Client: The target is an Apple domain-containing protein from Peronosporaceae: MRTLSVAAATIALLSGLSDAACPNASHGKCGDASAPECCQDGNYCMPWASGYYQCLPLPSQCARQFTGYDFYGGDIKTITGLQPGDCCATCLATSGCLAYTFLNEYQGTTACFLKAGMGQPRKVAGAISAVVDGYTSDQDHTPKRRLQGDEPRFEIPELS

The starting minibinder is: QEGEAPYQDPEFQREMKKLFRRLLRKVRRAKSRKERRRRREHLRNQVKQFMEAYREMAAGSDPEEVDKEILKFLKEALPDPEELKEVLSQ

Structure prediction before any mutation:
Amino acid sequence: MRTLSVAAATIALLSGLSDAACPNASHGKCGDASAPECCQDGNYCMPWASGYYQCLPLPSQCARQFTGYDFYGGDIKTITGLQPGDCCATCLATSGCLAYTFLNEYQGTTACFLKAGMGQPRKVAGAISAVVDGYTSDQDHTPKRRLQGDEPRFEIPELS
Amino acid sequence: QEGEAPYQDPEFQREMKKLFRRLLRKVRRAKSRKERRRRREHLRNQVKQFMEAYREMAAGSDPEEVDKEILKFLKEALPDPEELKEVLSQ
């Protein structure tokens, strides 16, 4: 009765499940559109192109960044031609803006979609969204559409 | 002759070159002056973001040598002297 291999397999499974640390250093690669990865503290994973996401220093006052997500709804206005870090400053300067979604390639330009809140977060490859620092769900009056059918459920811990 | 590891990463350089060449092709294929101007602005913004990231990655190096390396890369990535001049004029 030689079942020592069962214990080894269990250990390997636990190792695969416990990759909680974010190893990607500032300016290092953080995956791609099919498999975004996280960055070491002080950085966020910015989608340059579908094949290369890069850890960049966080913009001031928008520390909570959500790579691979669109904050659907609550649109205030769209600003094109901005760099991703400029979305944060532009949102802070716009009345009622609590969040934004950035696309590095949208109809031949960059786009910052300024939002009144998180709306209904949805996975969208190549998108990145953020909230302004100090955001709380009590401030967010954007409609929360209930999920229907096969749409993935999404909960962001700061909202619960 | 050790450079900054992240900016010397062949994958980073290859993917940035692919991005810039794709954006340049979109500029060349624009069907109106308004659309071409918009696409050129996007290319310019991407190049600015790249230069800022590159300078941060190479912050421990001589700034003049870093700028020479950036320009060498951009000449290879954007093999169109007039567009390169236009992108860098701002």

Consultant: All structures and outcomes here come from comparing computed models, not from measurements.

Client: The first step is p.Met16Tyr, in the binder's helix 1. What happens?

Consultant: The starting design has no reliable placement on the target, so Met16's contacts are unknown. Predicted binding is weaker, for reasons the still uncertain pose cannot reveal.

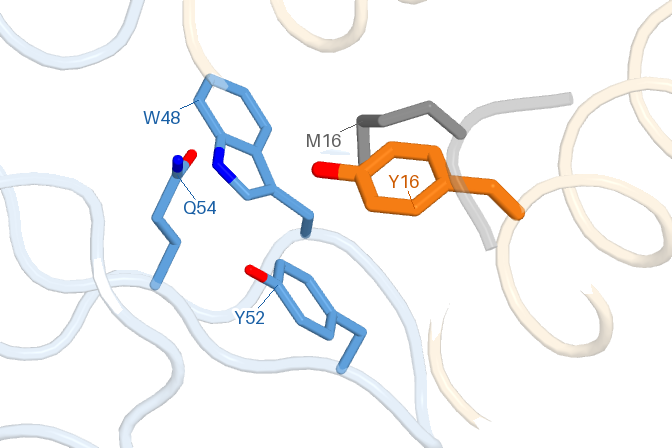
p.Met16Tyr, with the old side chain gray, the new one orange, and target Trp48, Tyr52 and Gln54 blue. Here and below, any dashes link polar atoms that lie close in one sampled model; the text counts only contacts that most of the models share.

Client: What about p.Gln46Leu/p.Glu56Gln, in helix 2?

Consultant: Neither original residue has assignable partners. Predicted binding is about the same and the pose remains unresolved, so the starting design stays the reference, on which the next step builds.

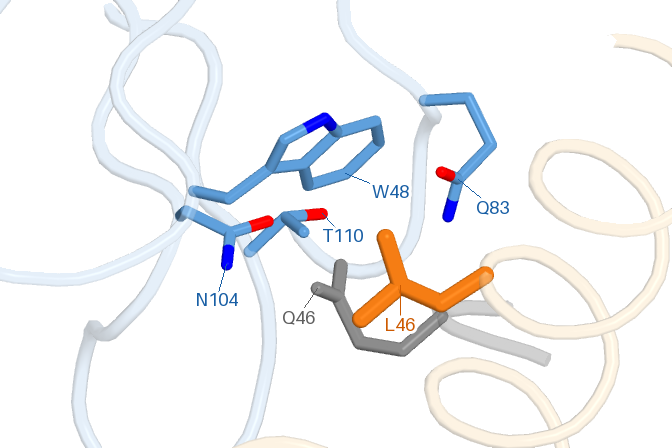
p.Gln46Leu, with target Trp48, Gln83 and Asn104.

Client: And p.Glu11Tyr, in helix 1?

Consultant: Glu11 cannot be placed against the target either. This mutation weakens predicted binding, with no trustworthy contacts to explain why.

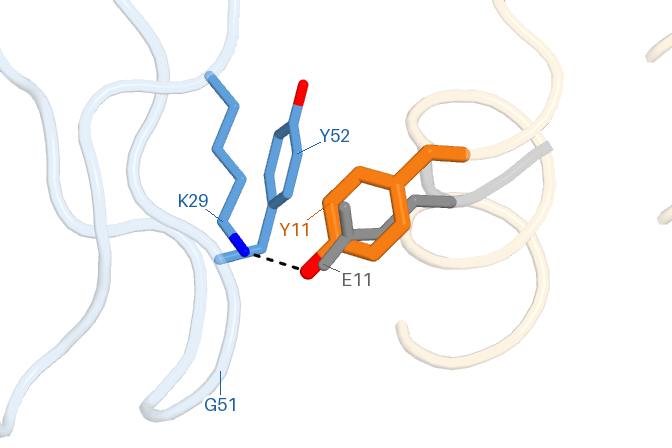
p.Glu11Tyr, with target Lys29 and Tyr52.

Client: How does p.Pro6Lys/p.Lys34Glu fare?

Consultant: Binder Pro6 lies in a loop and Lys34 in helix 2, both without known partners. Predicted binding is far stronger, and this becomes the reference. The pose is now credible, yet Lys6 only grazes target Ala25 and Ser26, and Glu34 makes no lasting contact. The benefit may be indirect, through loop flexibility or charge balance, and neither mutation can be credited alone.

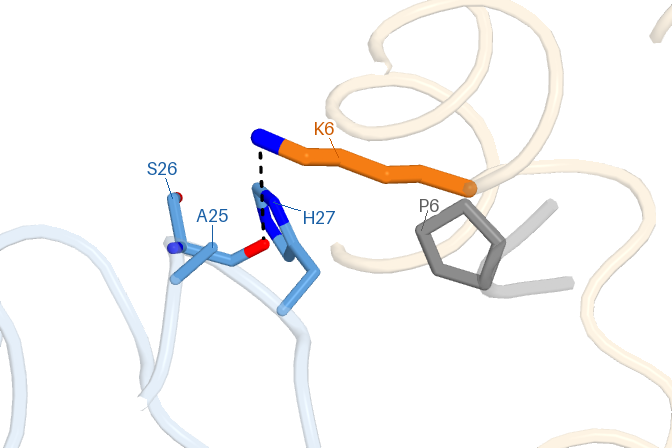
p.Pro6Lys, with target Ala25, Ser26 and His27.

Client: What does p.Glu11Gln do?

Consultant: Binder Glu11 now rests against target Lys29 and Tyr52, forming a salt bridge with the lysine. Predicted binding comes out weaker. Gln11 keeps only the Tyr52 contact. Glutamine is similar in size but neutral, which suggests that the charge matters. Glu11 stays.

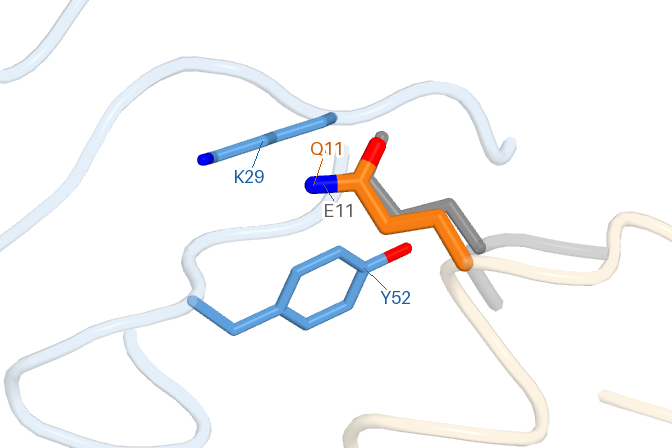
p.Glu11Gln, with target Lys29 and Tyr52.

Client: And p.Gln46Lys?

Consultant: Binder Gln46 hydrogen-bonds to target Asn104. With lysine, predicted binding is stronger, so the mutation is carried forward. Lys46 keeps the bond and also lies against Asn104. Its longer chain may fit this polar patch better, although binder Met16 loses contact with target Tyr52, and binder His42 with target Glu105.

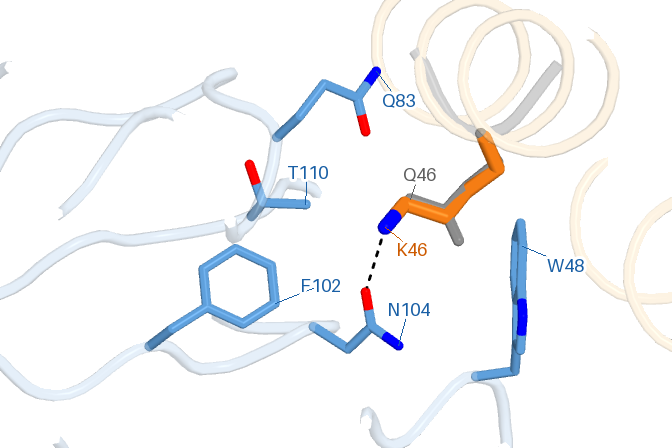
p.Gln46Lys, with target Gln83, Phe102 and Asn104.

Client: What comes of p.Arg38Asn/p.Lys46Glu, both in helix 2?

Consultant: Binder Arg38 hydrogen-bonds to the backbone of target Gln107, while Lys46 engages target Asn104. Predicted binding is much weaker, and the pair is dropped. Asn38 merely skims target Gly108 and Thr109. Glu46 still bonds to Asn104 but fits less closely, while binder His42 regains target Glu105. Lost reach at 38 or a negative charge near Glu105 could be responsible, but this step cannot separate them.

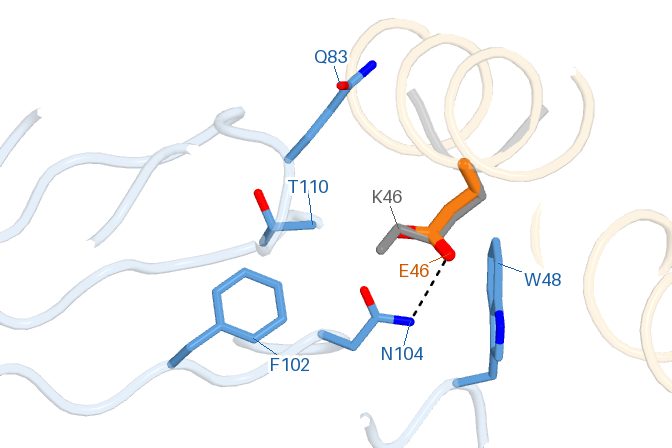
p.Lys46Glu, with target Gln83, Phe102 and Asn104.

Client: What about p.Gln49Phe, on the same helix?

Consultant: Binder Gln49 sits against target Trp48, Gln83 and Pro84. Predicted binding strengthens, giving a new reference. Phe49 keeps those partners and adds target Met46 and Leu56. Binder Met16 also regains target Tyr52, and binder Phe50 meets Trp48. An aromatic ring probably suits this hydrophobic strand surface well enough to outweigh hydrogen bonds lost elsewhere, to target His27, Gln83 and the Asn104 backbone.

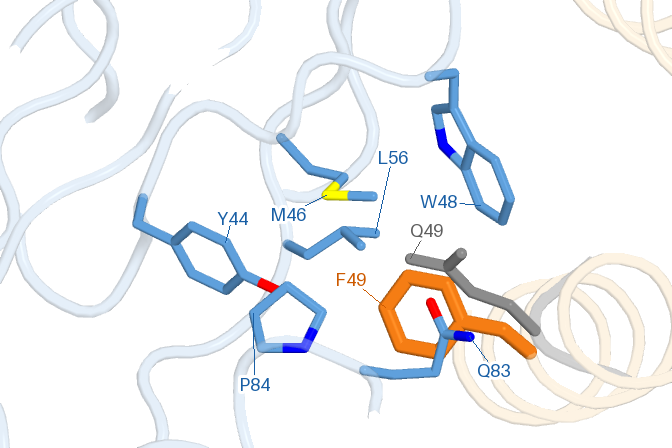
p.Gln49Phe, with target Met46, Trp48, Leu56, Gln83 and Pro84.

Client: How about p.Met16Tyr/p.Met57Asn?

Consultant: Binder Met16 touches target Trp48 and Tyr52, and Met57, in helix 2, touches target His27. The result is weaker predicted binding, so both methionines stay. Tyr16 trades Trp48 for contact and a hydrogen bond with target Gln54, while Asn57 hardly reaches His27. The binder shifts: its Glu4 and Ala5 meet the target's Ser26 and His27 region, but its Glu11 loses Tyr52 and the Lys29 salt bridge. Tyrosine may be too bulky at 16, consistent with its earlier result alone, though Asn57 may contribute.

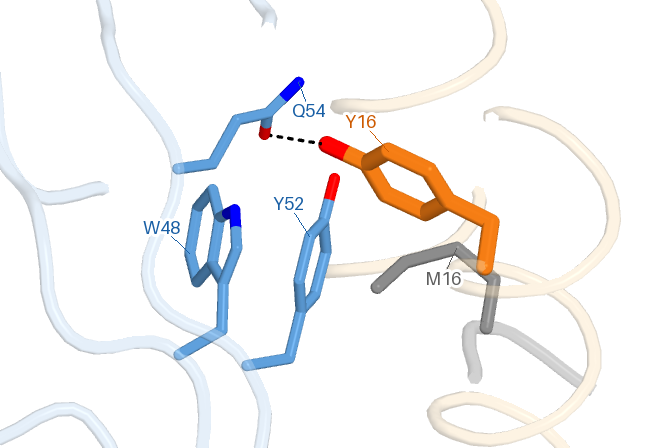
p.Met16Tyr, with target Trp48, Tyr52 and Gln54.

Client: And p.Arg38Lys/p.Lys85Glu?

Consultant: In this reference, binder Arg38 lies along target Gly108 and Thr109, while Lys85, in helix 4, has no consistent partner. Predicted binding hardly moves, and the reference stands. Lys38 only brushes target Gln107 and Gly108, and Glu85 remains unengaged. A long, positive side chain may be enough at 38.

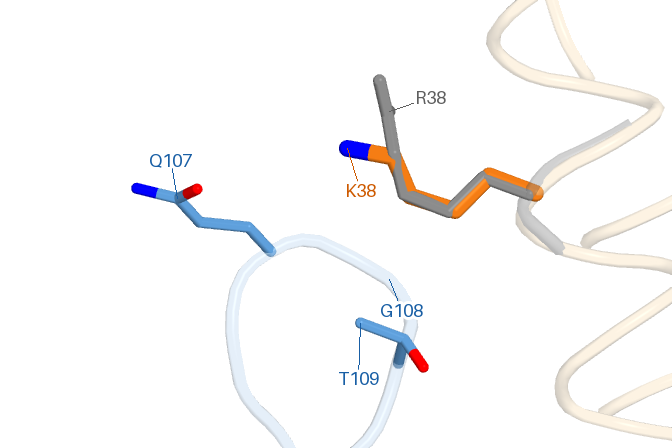
p.Arg38Lys, with target Gln107, Gly108 and Thr109.

Client: What happens with p.Lys48Arg, in helix 2?

Consultant: Binder Lys48 makes no persistent contact with the target. Predicted binding is essentially unchanged. Arginine finds no partner either and preserves the charge, which probably explains the result. It is not kept.

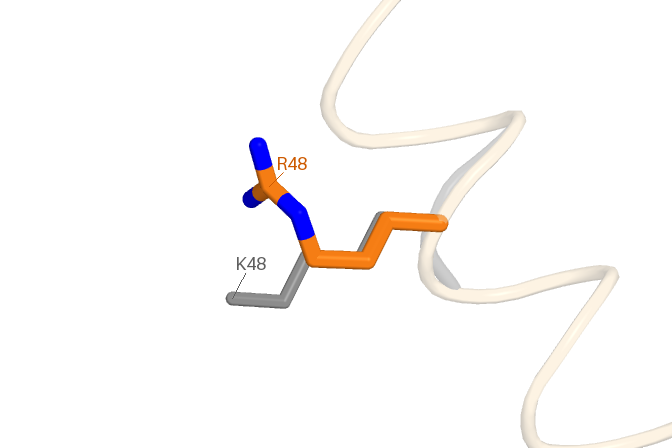
p.Lys48Arg, with no target residue near enough to draw.

Client: And p.Asn45Ser, a turn away?

Consultant: Binder Asn45 hydrogen-bonds to the backbone of target Gly81. Predicted binding stays level, so asparagine remains. Ser45 keeps that bond and adds one to target Gln83, while binder His42 bonds to the backbone of target Gly108. Extra hydrogen bonds may bring little when they replace bonds to water.

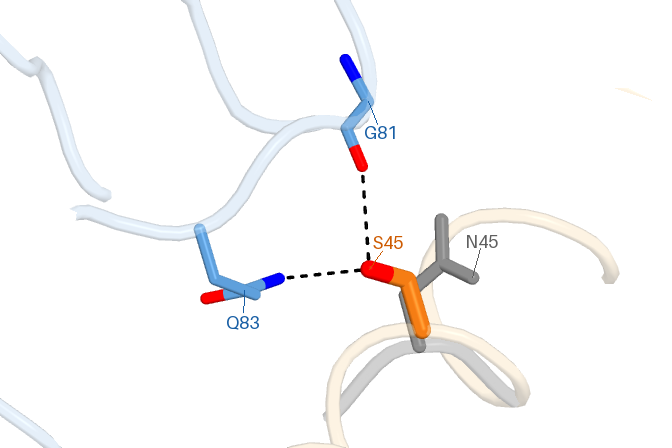
p.Asn45Ser, with target Gly81 and Gln83.

Client: What does p.Tyr7Glu/p.Ala53Val give?

Consultant: Binder Tyr7, in a loop, has no regular partner, and Ala53, in helix 2, just reaches target His27, Trp48 and Leu56. Stronger predicted binding makes this the reference. Val53 settles against Trp48 and Leu56, while Glu7 stays unengaged. Binder Glu56 recovers its hydrogen bond to His27, though binder Phe50 leaves Trp48. Valine plausibly covers the hydrophobic patch better, but its effect is not isolated from that of Glu7.

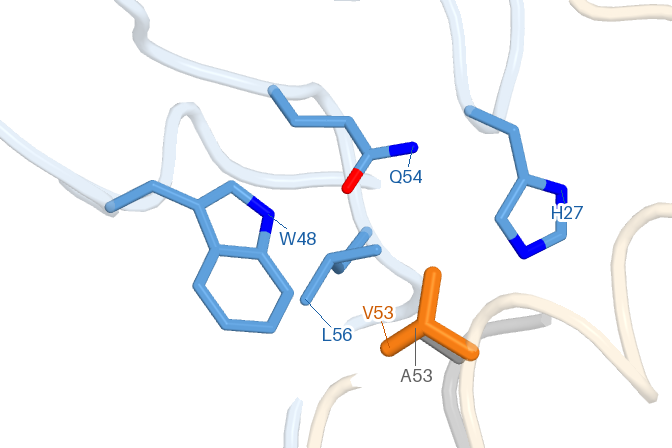
p.Ala53Val, with target His27, Trp48 and Leu56.

Client: How does p.Leu19Met/p.Lys46Gln compare?

Consultant: Binder Leu19, in helix 1, lightly touches target Trp48 and Ala49. Binder Lys46 now hydrogen-bonds to target Gln83 and Asn104 and leans on Gln83. Predicted binding is similar, and neither mutation is kept. Met19 fits more closely against Trp48 and Ala49, while Gln46 retains only the Asn104 bond. Binder Glu52 gains a bond to Gln83, but binder Arg38 and Asn45 lose target Thr109 and Gly81, respectively. Since lysine outperforms glutamine in the earlier step, a gain at 19 may offset a loss at 46.

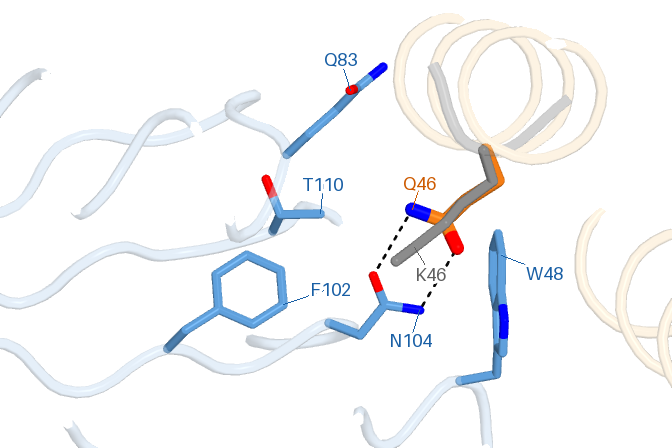
p.Lys46Gln, with target Trp48, Gln83 and Asn104.

Client: And p.Ala5Asp?

Consultant: Binder Ala5, in the N-terminal loop, has no stable target contact. There is no appreciable change in predicted binding. Asp5 has no partner either, probably leaving the interface undisturbed, and alanine stays.

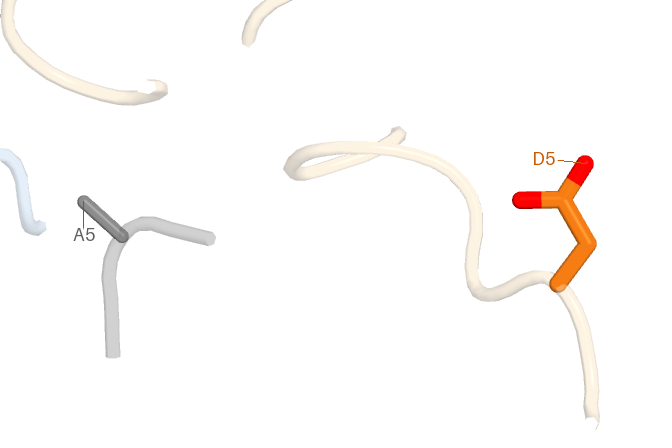
p.Ala5Asp, with the old binder laid onto the new pose and no target residue near enough to draw.

Client: Which design is best overall?

Consultant: The one carrying p.Pro6Lys/p.Tyr7Glu/p.Lys34Glu/p.Gln46Lys/p.Gln49Phe/p.Ala53Val. Its predicted binding is far stronger than the starting design's, and its interface is confidently modelled.

Its sequence is: QEGEAKEQDPEFQREMKKLFRRLLRKVRRAKSREERRRRREHLRNKVKFFMEVYREMAAGSDPEEVDKEILKFLKEALPDPEELKEVLSQ

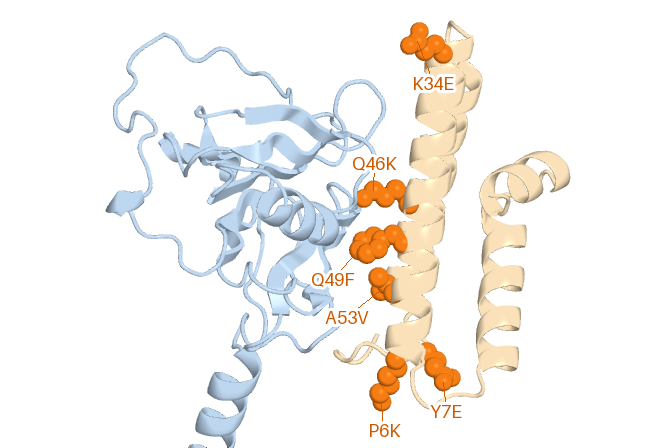
The final complex, with the target pale blue, the binder pale orange and side chains that differ from the start as orange spheres.

Client: What does this target want from a binder?

Consultant: The predictions favor hydrophobic cover for the target's strand surface around Met46, Trp48, Tyr52 and Leu56. The binder supplies it with aromatic Phe49 and compact Val53 from helix 2, plus Phe12 and flexible Met16 from helix 1.

Around that patch, they favor an acidic residue at binder position 11 for target Lys29, and lysine at 46 for target Gln83 and Asn104. A small polar residue at 45 suits target Gly81, and a long, positive one at 38 appears to suit the target's Gln107 to Thr109 loop. Binder Glu56 and Met57 meet target His27. Binder Lys6 and Glu34 are worth keeping together, although contacts do not explain their benefit.

The predictions disfavor losing the charge at binder position 11, placing tyrosine at 16, or combining a shorter residue at 38 with an acid at 46.